Designing a nanobody against human putative apolipoprotein(a)-like protein 2

Target sequence: GPSVQECYHSNGQSYRGTYFTTVTGRTCQAWSSMTPHQHSRTPEKYPNDGLISNYCRNPDCSAGPWCYTTDPNVRWEYCNLTRCSDDEGTVFVPLTVIPVPSLEDSFIQVA

Starting nanobody, numbered sequentially along the chain: QVQLVETGGGLVQPGGSLRLSCTASGFTVSLYSMNWVRQAPGKGLEWLSRISAFNGRTKYADSVKGRFTISRDNAKNTLYLQMNSLQPDDTAVYFCARNLDPGGGDGFDFDSWGQGTQVTVSS

Predicted structure:
Amino acid sequence: GPSVQECYHSNGQSYRGTYFTTVTGRTCQAWSSMTPHQHSRTPEKYPNDGLISNYCRNPDCSAGPWCYTTDPNVRWEYCNLTRCSDDEGTVFVPLTVIPVPSLEDSFIQVA
Amino acid sequence: QVQLVETGGGLVQPGGSLRLSCTASGFTVSLYSMNWVRQAPGKGLEWLSRISAFNGRTKYADSVKGRFTISRDNAKNTLYLQMNSLQPDDTAVYFCARNLDPGGGDGFDFDSWGQGTQVTVSS
């Protein structure tokens, strides 16, 4: 299977890698597909979130990269990725960007 | 088994305050967008508020903005609705509801909710 050495920064909202496997080893459903799971996290609705192919993404500020799974009995899971070691939770937000206090909360859990 | 249990309802005078609680089991509330909705007598469901998975960003319906505050306690796996400046039109059964998908939530696709708790605002 794919290597688990790839990592993400912060809560993974900017992650644009090609990993596509969940924490339980399930393969991700493509974001443009409605099978097996119908959903609203489509590339058309979220055009700036990198919803390409079946790659793990975080289009809506969840705890980390995730995906719908190809298992019809398991709708979605977090992906088997870890935070990069240089991501110890300090991010300067430009004054023109609304601070997201919960991003700081999300970084505290894993090295 | 996913379960949501609402508590904290009761009778309150106009202008009063109440805090509702929603205790979750079978899942972790911080991994889902969570909502409060209500149903007044003889009416349909009205969405009130949402708190996003993980980052805790909140949204409110115009009818309750400034008066109601949604929050959660992840250690207790519990969602709250603080209701201030209550009016007779706030009389309803209040439900907490879980969004189907993670993140900040979009739309009103709920896959779980509880039995509700009655709030009555009357003098």

All structures and all effects on binding described here are computed rather than measured.

1. Problem: Is the nanobody a worse binder after G103E than the starting design is? Solution: No, it is predicted to bind better. Gly103 in CDR3 only grazes target Arg41, Asp60, Cys61 and Ser62. Glu103 packs against target Asp60 and Ser62 and makes a backbone hydrogen bond to Asp60, while binder Pro102 loses its backbone bond to target Arg41 as the pose shifts. Since glutamate and aspartate share a charge, a closer fit to this loop is a likelier explanation than charge attraction. This candidate becomes the current lead.

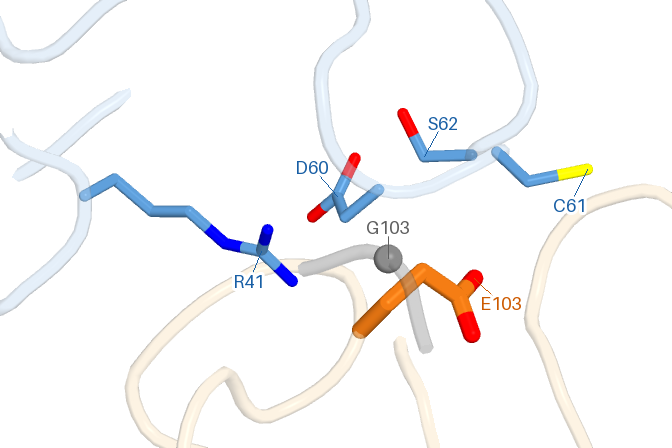
G103E beside target Arg41, Asp60, Cys61 and Ser62, with the old side chain gray, the new one orange and target residues blue. Here and below, any dashes link polar atoms that lie close in one sampled model; some don't hold up in repeat predictions, and the text doesn't count them.

2. Problem: Would a variant with A53M, L100I and E103W be a stronger or a weaker candidate? Solution: Far weaker, the prediction suggests. In the current lead, Ala53 in CDR2 brushes target Tyr78, Leu100 in CDR3 engages target Arg75 and Trp76, and Glu103 fits against target Asp60 and Ser62. The candidate has no reliable pose. The bulky tryptophan or the branching of isoleucine may disturb CDR3, but no single substitution can be blamed.

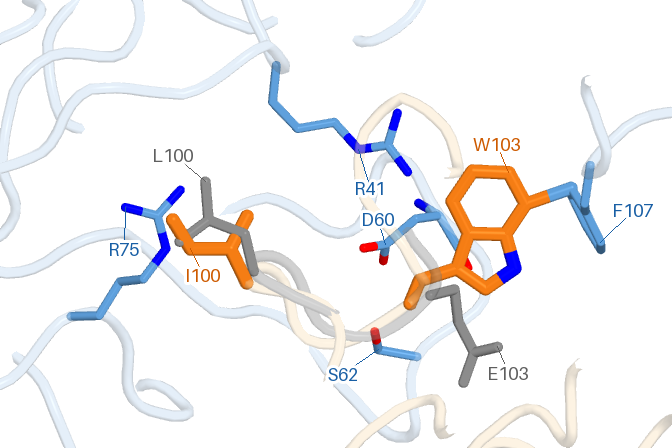
E103W and L100I with target Arg41, Asp60, Ser62, Arg75 and Phe107, the old binder laid onto the new pose.

3. Problem: Is the candidate with F54Y, L100Y and P102F a stronger or weaker binder than the current lead? Solution: Slightly weaker, as modelled. It docks differently. Tyr54 in CDR2 loses the packing Phe54 has with target Asn11, Ser62 and Ala63, and binder Tyr100 trades target Arg75 and Trp76 for glancing contacts. Binder Pro102 rests on target Trp66 and Trp76, whereas Phe102 meets target His39 and makes a backbone hydrogen bond to Arg75. These new contacts may partly offset the losses.

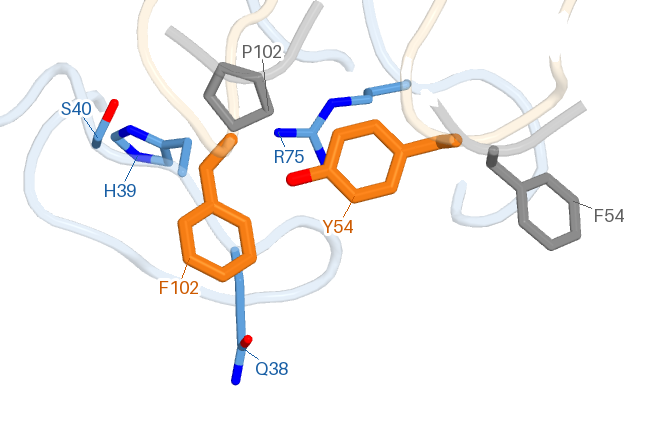
P102F and F54Y with target Gln38, His39, Ser40 and Arg75, the old binder laid onto the new pose.

4. Problem: Does G105T hurt or help binding? Solution: Neither, by prediction. Gly105 in CDR3 skims target Ser40 and Arg41, and threonine finds no lasting partner. In the shifted pose, binder Glu103 gains packing and a salt bridge with target Arg41, but leaves Ser62 and comes close to the like charge of Asp60. These effects plausibly cancel, and the substitution is not kept.

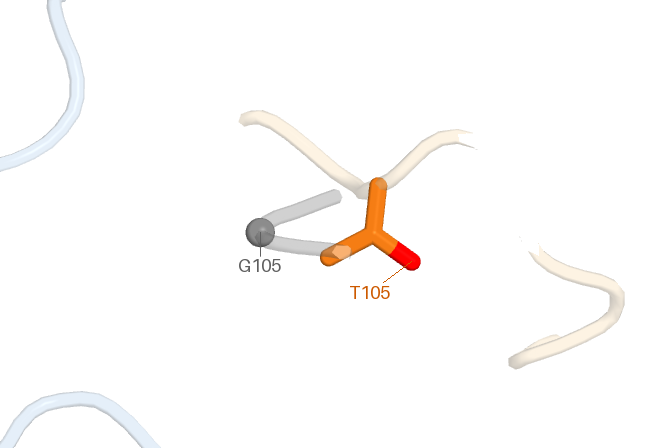
G105T, the old binder laid onto the new pose, with no target residue near enough to draw.

5. Problem: Is the nanobody a worse binder after G105H than the current lead is? Solution: Yes, it is predicted to bind far worse. Binder Gly105 lies lightly against target Ser40 and Arg41, and with histidine no dependable pose emerges. Since threonine is tolerated, the larger ring may be too much for this part of CDR3.

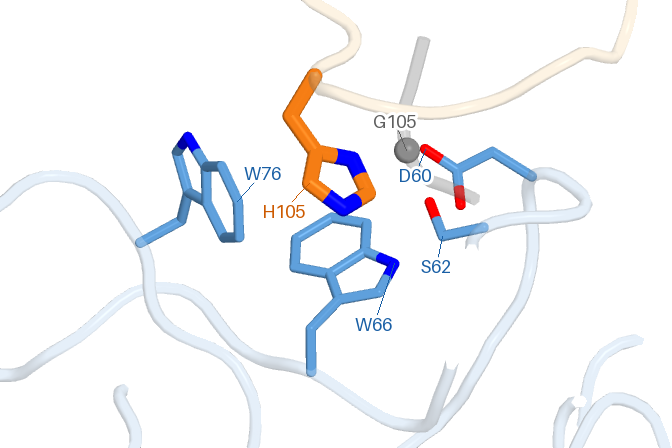
G105H with target Asp60, Ser62, Trp66 and Trp76, the old binder laid onto the new pose.

6. Problem: Would the D101E variant be a stronger or a weaker candidate? Solution: Weaker, it seems from the prediction. Asp101 in CDR3 packs against target Tyr68, hydrogen-bonds to it and forms a salt bridge with target Arg75. Glutamate keeps the charge but adds a methylene group, and the candidate cannot be placed with confidence. This suggests that the reach of the carboxylate matters.

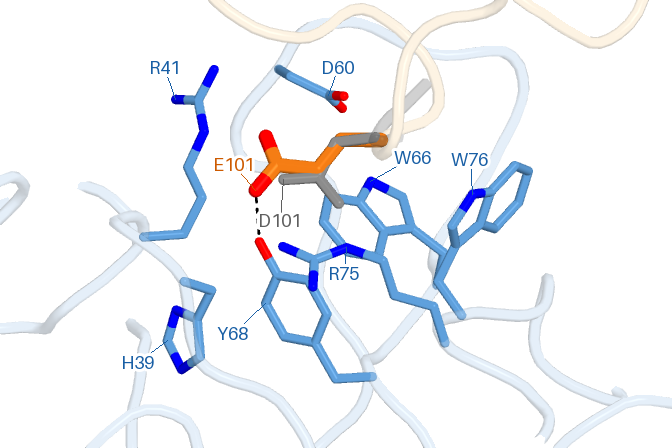
D101E with target His39, Arg41, Asp60, Trp66, Tyr68, Arg75 and Trp76, the old binder laid onto the new pose.

7. Problem: Is the R57D candidate a stronger or weaker binder than the current lead? Solution: Neither, as it is computed to be about on par. Arg57 in CDR2 only brushes target Cys61, and Asp57 only brushes target Val93 and Leu95, which may be why reversing the charge matters little. As the pose shifts, binder Phe54 leaves target Ala63, while framework Leu45 gains contacts with target Ile108 and Val110. The current lead stays.

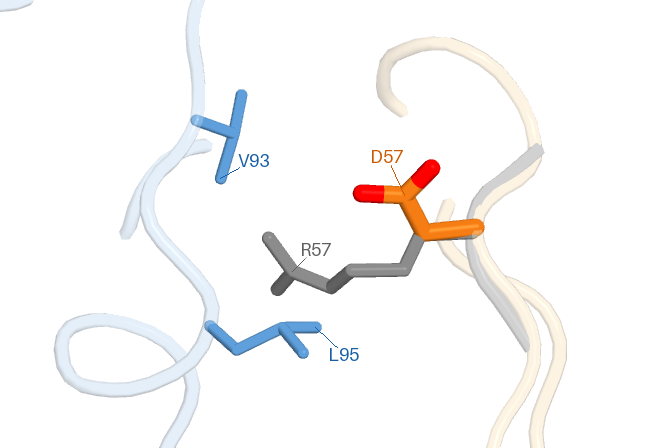
R57D with target Val93 and Leu95, the old binder laid onto the new pose.

8. Problem: Does F54L hurt or help binding? Solution: Neither, according to the prediction. Binder Phe54 lies against target Asn11, Ser62 and Ala63, and Leu54 against target Ala63 and Pro94. The shifted pose also brings binder Gln1, Leu31 and Tyr32 to target Ser102, Val97 and Pro99, respectively. A smaller hydrophobic side chain apparently serves here, but the current lead keeps phenylalanine.

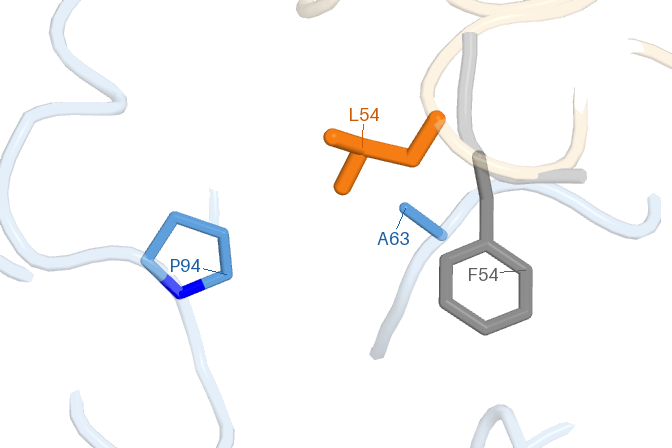
F54L with target Ala63 and Pro94, the old binder laid onto the new pose.

9. Problem: Is the nanobody a worse binder after D101W than the current lead is? Solution: Yes, it is expected to bind worse. Binder Asp101's hydrogen bond to target Tyr68 and salt bridge with target Arg75 disappear, and in a different pose the tryptophan hardly reaches target Ser40. A large neutral ring seems a poor replacement for a short acid facing an arginine.

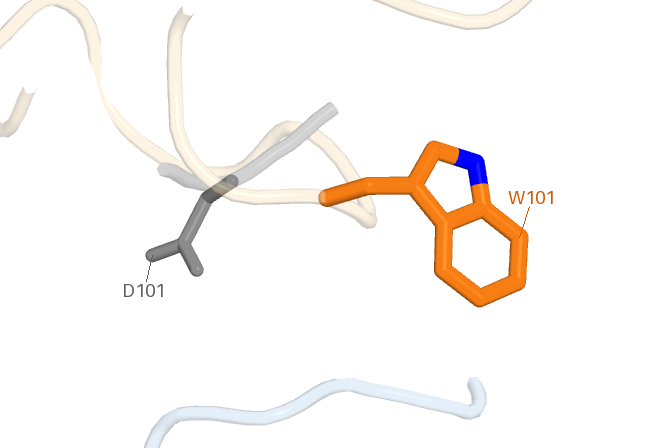
D101W, the old binder laid onto the new pose, with no target residue near enough to draw.

10. Problem: Would a variant with F54T, D101R and D106E be a stronger or a weaker candidate? Solution: Far weaker, as computed. In the current lead, Phe54 meets target Asn11, Ser62 and Ala63, while Asp101 and Asp106 in CDR3 form salt bridges with target Arg75 and Lys45, respectively. The candidate has no trustworthy pose. Repulsion between binder Arg101 and target Arg75 is a reasonable suspect, though the three effects cannot be separated.

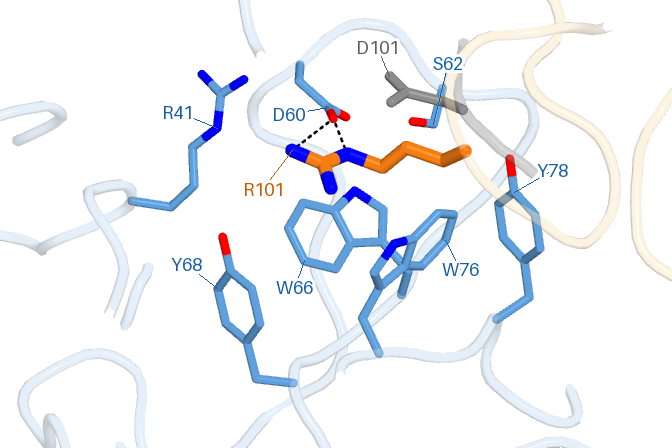
D101R with target Arg41, Asp60, Ser62, Trp66, Tyr68, Trp76 and Tyr78, the old binder laid onto the new pose.

11. Problem: Is the L100Q candidate a stronger or weaker binder than the current lead? Solution: Neither, with predicted binding about level. Like leucine, binder Gln100 packs against target Arg75 and makes a backbone hydrogen bond to target Trp76. The pose shifts, bringing framework Leu45 and Glu46 to the target's Ile108 and Gln109 segment. Position 100 seems not to need a purely hydrophobic side chain, perhaps because its hydrogen bond involves the backbone. Leucine is retained.

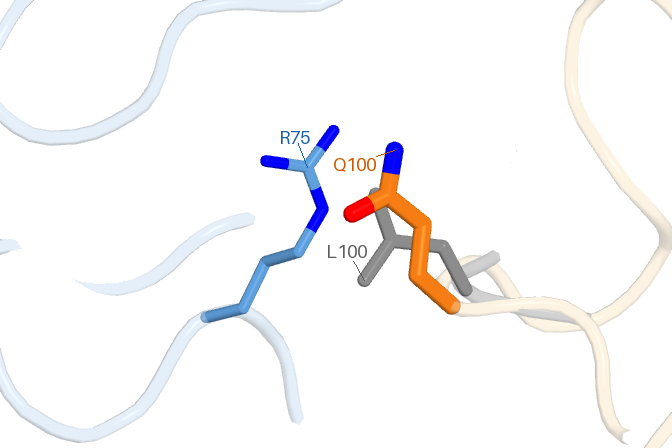
L100Q with target Arg75, the old binder laid onto the new pose.

12. Problem: Does G105D hurt or help binding? Solution: It is predicted to help. Like glycine, binder Asp105 only grazes target Ser40 and Arg41, now along with Tyr46, and the shifted pose sets framework Leu45 against target Val110. A small acid near the positive Arg41 may be favorable, but no salt bridge appears, and the contacts do not clearly explain the gain. The current lead now carries G103E and G105D.

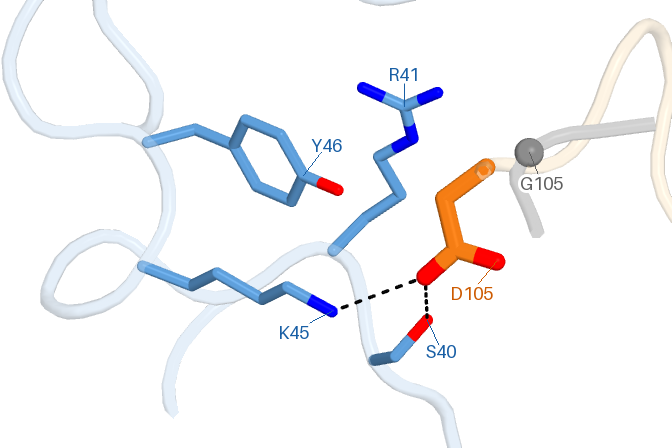
G105D with target Ser40, Arg41, Lys45 and Tyr46, the old binder laid onto the new pose.

13. Problem: Is the nanobody a worse binder after Y32H than the current lead is? Solution: No, it is modelled to bind about the same. Tyr32 in CDR1 rests against target Trp76, and histidine's smaller aromatic ring does likewise. In the shifted pose, framework Val37 and Leu45 engage target Ile108, while binder Glu46 approaches the like charge of the target's own Asp105. The preserved ring contact may explain the tie, and tyrosine stays.

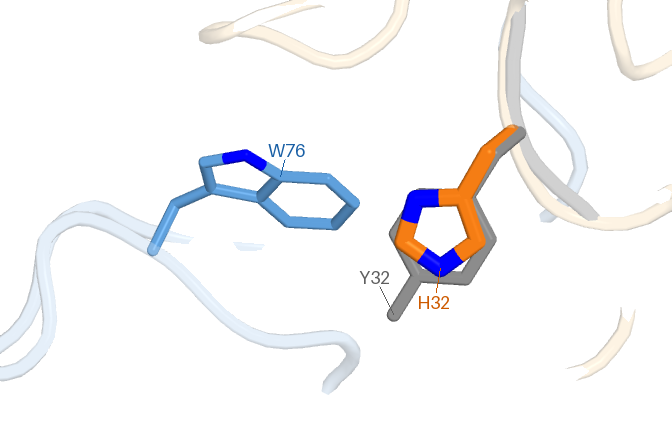
Y32H with target Trp76, the old binder laid onto the new pose.

14. Problem: Would a variant with S30R, D105T and F108L be a stronger or a weaker candidate? Solution: Slightly stronger, the prediction suggests. Ser30 in CDR1 has no stable partner, whereas the long Arg30 side chain packs against target Val93. Binder Thr105 stays at the fringe, by target Arg41 and Tyr46. Leu108 in CDR3 gives up phenylalanine's packing with target Val110 and Ala111, and binder Leu45 also leaves Val110 as the pose shifts. The new CDR1 contact may outweigh these losses, but no substitution is tested alone on this lead. All three pass into the current lead.

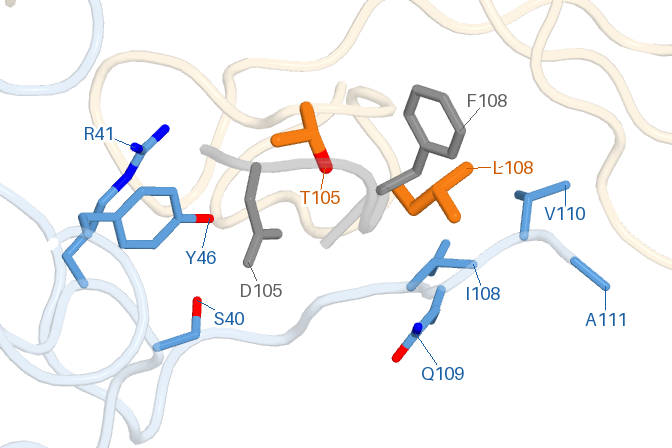
D105T and F108L with target Ser40, Arg41, Tyr46, Ile108, Gln109, Val110 and Ala111.

15. Problem: Is the candidate with L100Q, P102Y and D109T a stronger or weaker binder than the current lead? Solution: Far weaker, by prediction. No convincing pose is found for these CDR3 substitutions. L100Q alone preserves the contacts with target Arg75 and Trp76 in candidate 11, and binder Asp109 has no consistent target contact. Suspicion therefore falls on losing binder Pro102, whose compact, rigid ring sits against target Trp66 and Trp76, although this candidate does not isolate it.

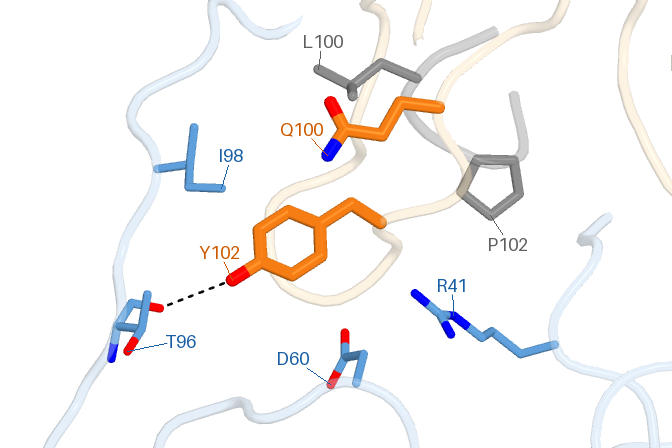
P102Y and L100Q with target Arg41, Asp60, Thr96 and Ile98, the old binder laid onto the new pose.

16. Problem: Does Y32H hurt or help binding when made in the current lead? Solution: It is predicted to hurt. Binder Tyr32 packs against target Trp76, but this time His32 scarcely reaches it. Binder Leu31 loses its backbone hydrogen bond to target Tyr78, and binder Phe54 leaves target Asn11. New framework packing with target Leu103, Ile108 and Val110 apparently fails to compensate. Comparison with candidate 13 suggests that a substitution's effect depends on the rest of the binder. Tyrosine is kept.

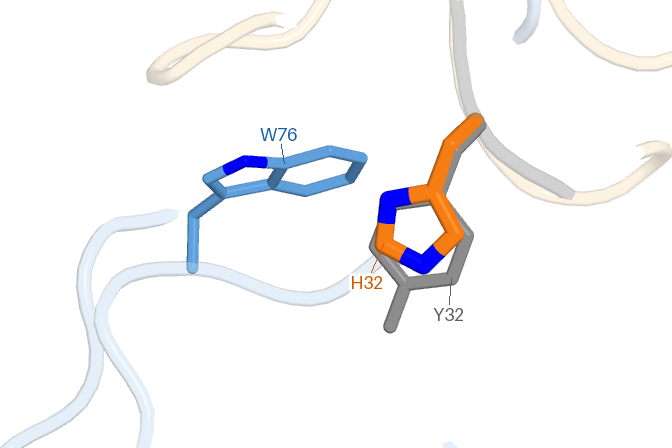
Y32H beside target Trp76, the old binder laid onto the new pose.

The best design overall is candidate 14, which differs from the start by S30R, G103E, G105T and F108L. It is predicted to bind far better than the starting nanobody, with moderate confidence in its modelled interface.

Final sequence: QVQLVETGGGLVQPGGSLRLSCTASGFTVRLYSMNWVRQAPGKGLEWLSRISAFNGRTKYADSVKGRFTISRDNAKNTLYLQMNSLQPDDTAVYFCARNLDPEGTDGLDFDSWGQGTQVTVSS

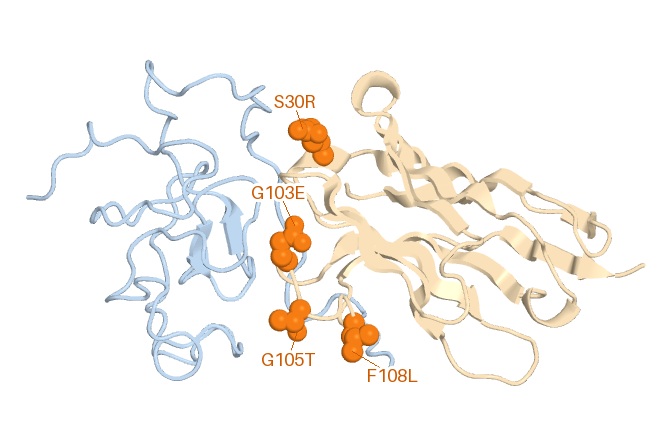
The whole final complex, with the target pale blue, the binder pale orange and the side chains that differ from the start as orange spheres.

The predictions favor an interface carried by CDR3 positions 100 to 103. Position 100 can use leucine or, in an earlier lead, glutamine to lie against target Arg75 and keep the backbone bond to Trp76. Position 101 favors aspartate, a short acid that engages target Tyr68 and Arg75. Proline at 102 suits target Trp66 and Trp76, and glutamate at 103 does better than glycine against target Asp60 and Ser62.

Around this core, the predictions favor tyrosine at binder position 32 against target Trp76, and a hydrophobic side chain at 54 against target Ala63. Binder Arg30 and Leu31 cover target Val93, with Leu31 also making a backbone bond to target Tyr78. Binder position 105 accepts small residues, with aspartate the best single substitution tried there.

The predictions argue against lengthening or enlarging binder Asp101, and against histidine at 105 or, in the final design, at 32. Large aromatic residues at 102 and 103 also look risky, though they appear only alongside other substitutions. Extra framework contacts with the target's C-terminal stretch accompany better, equal and worse candidates alike, so they are a poor guide to predicted binding.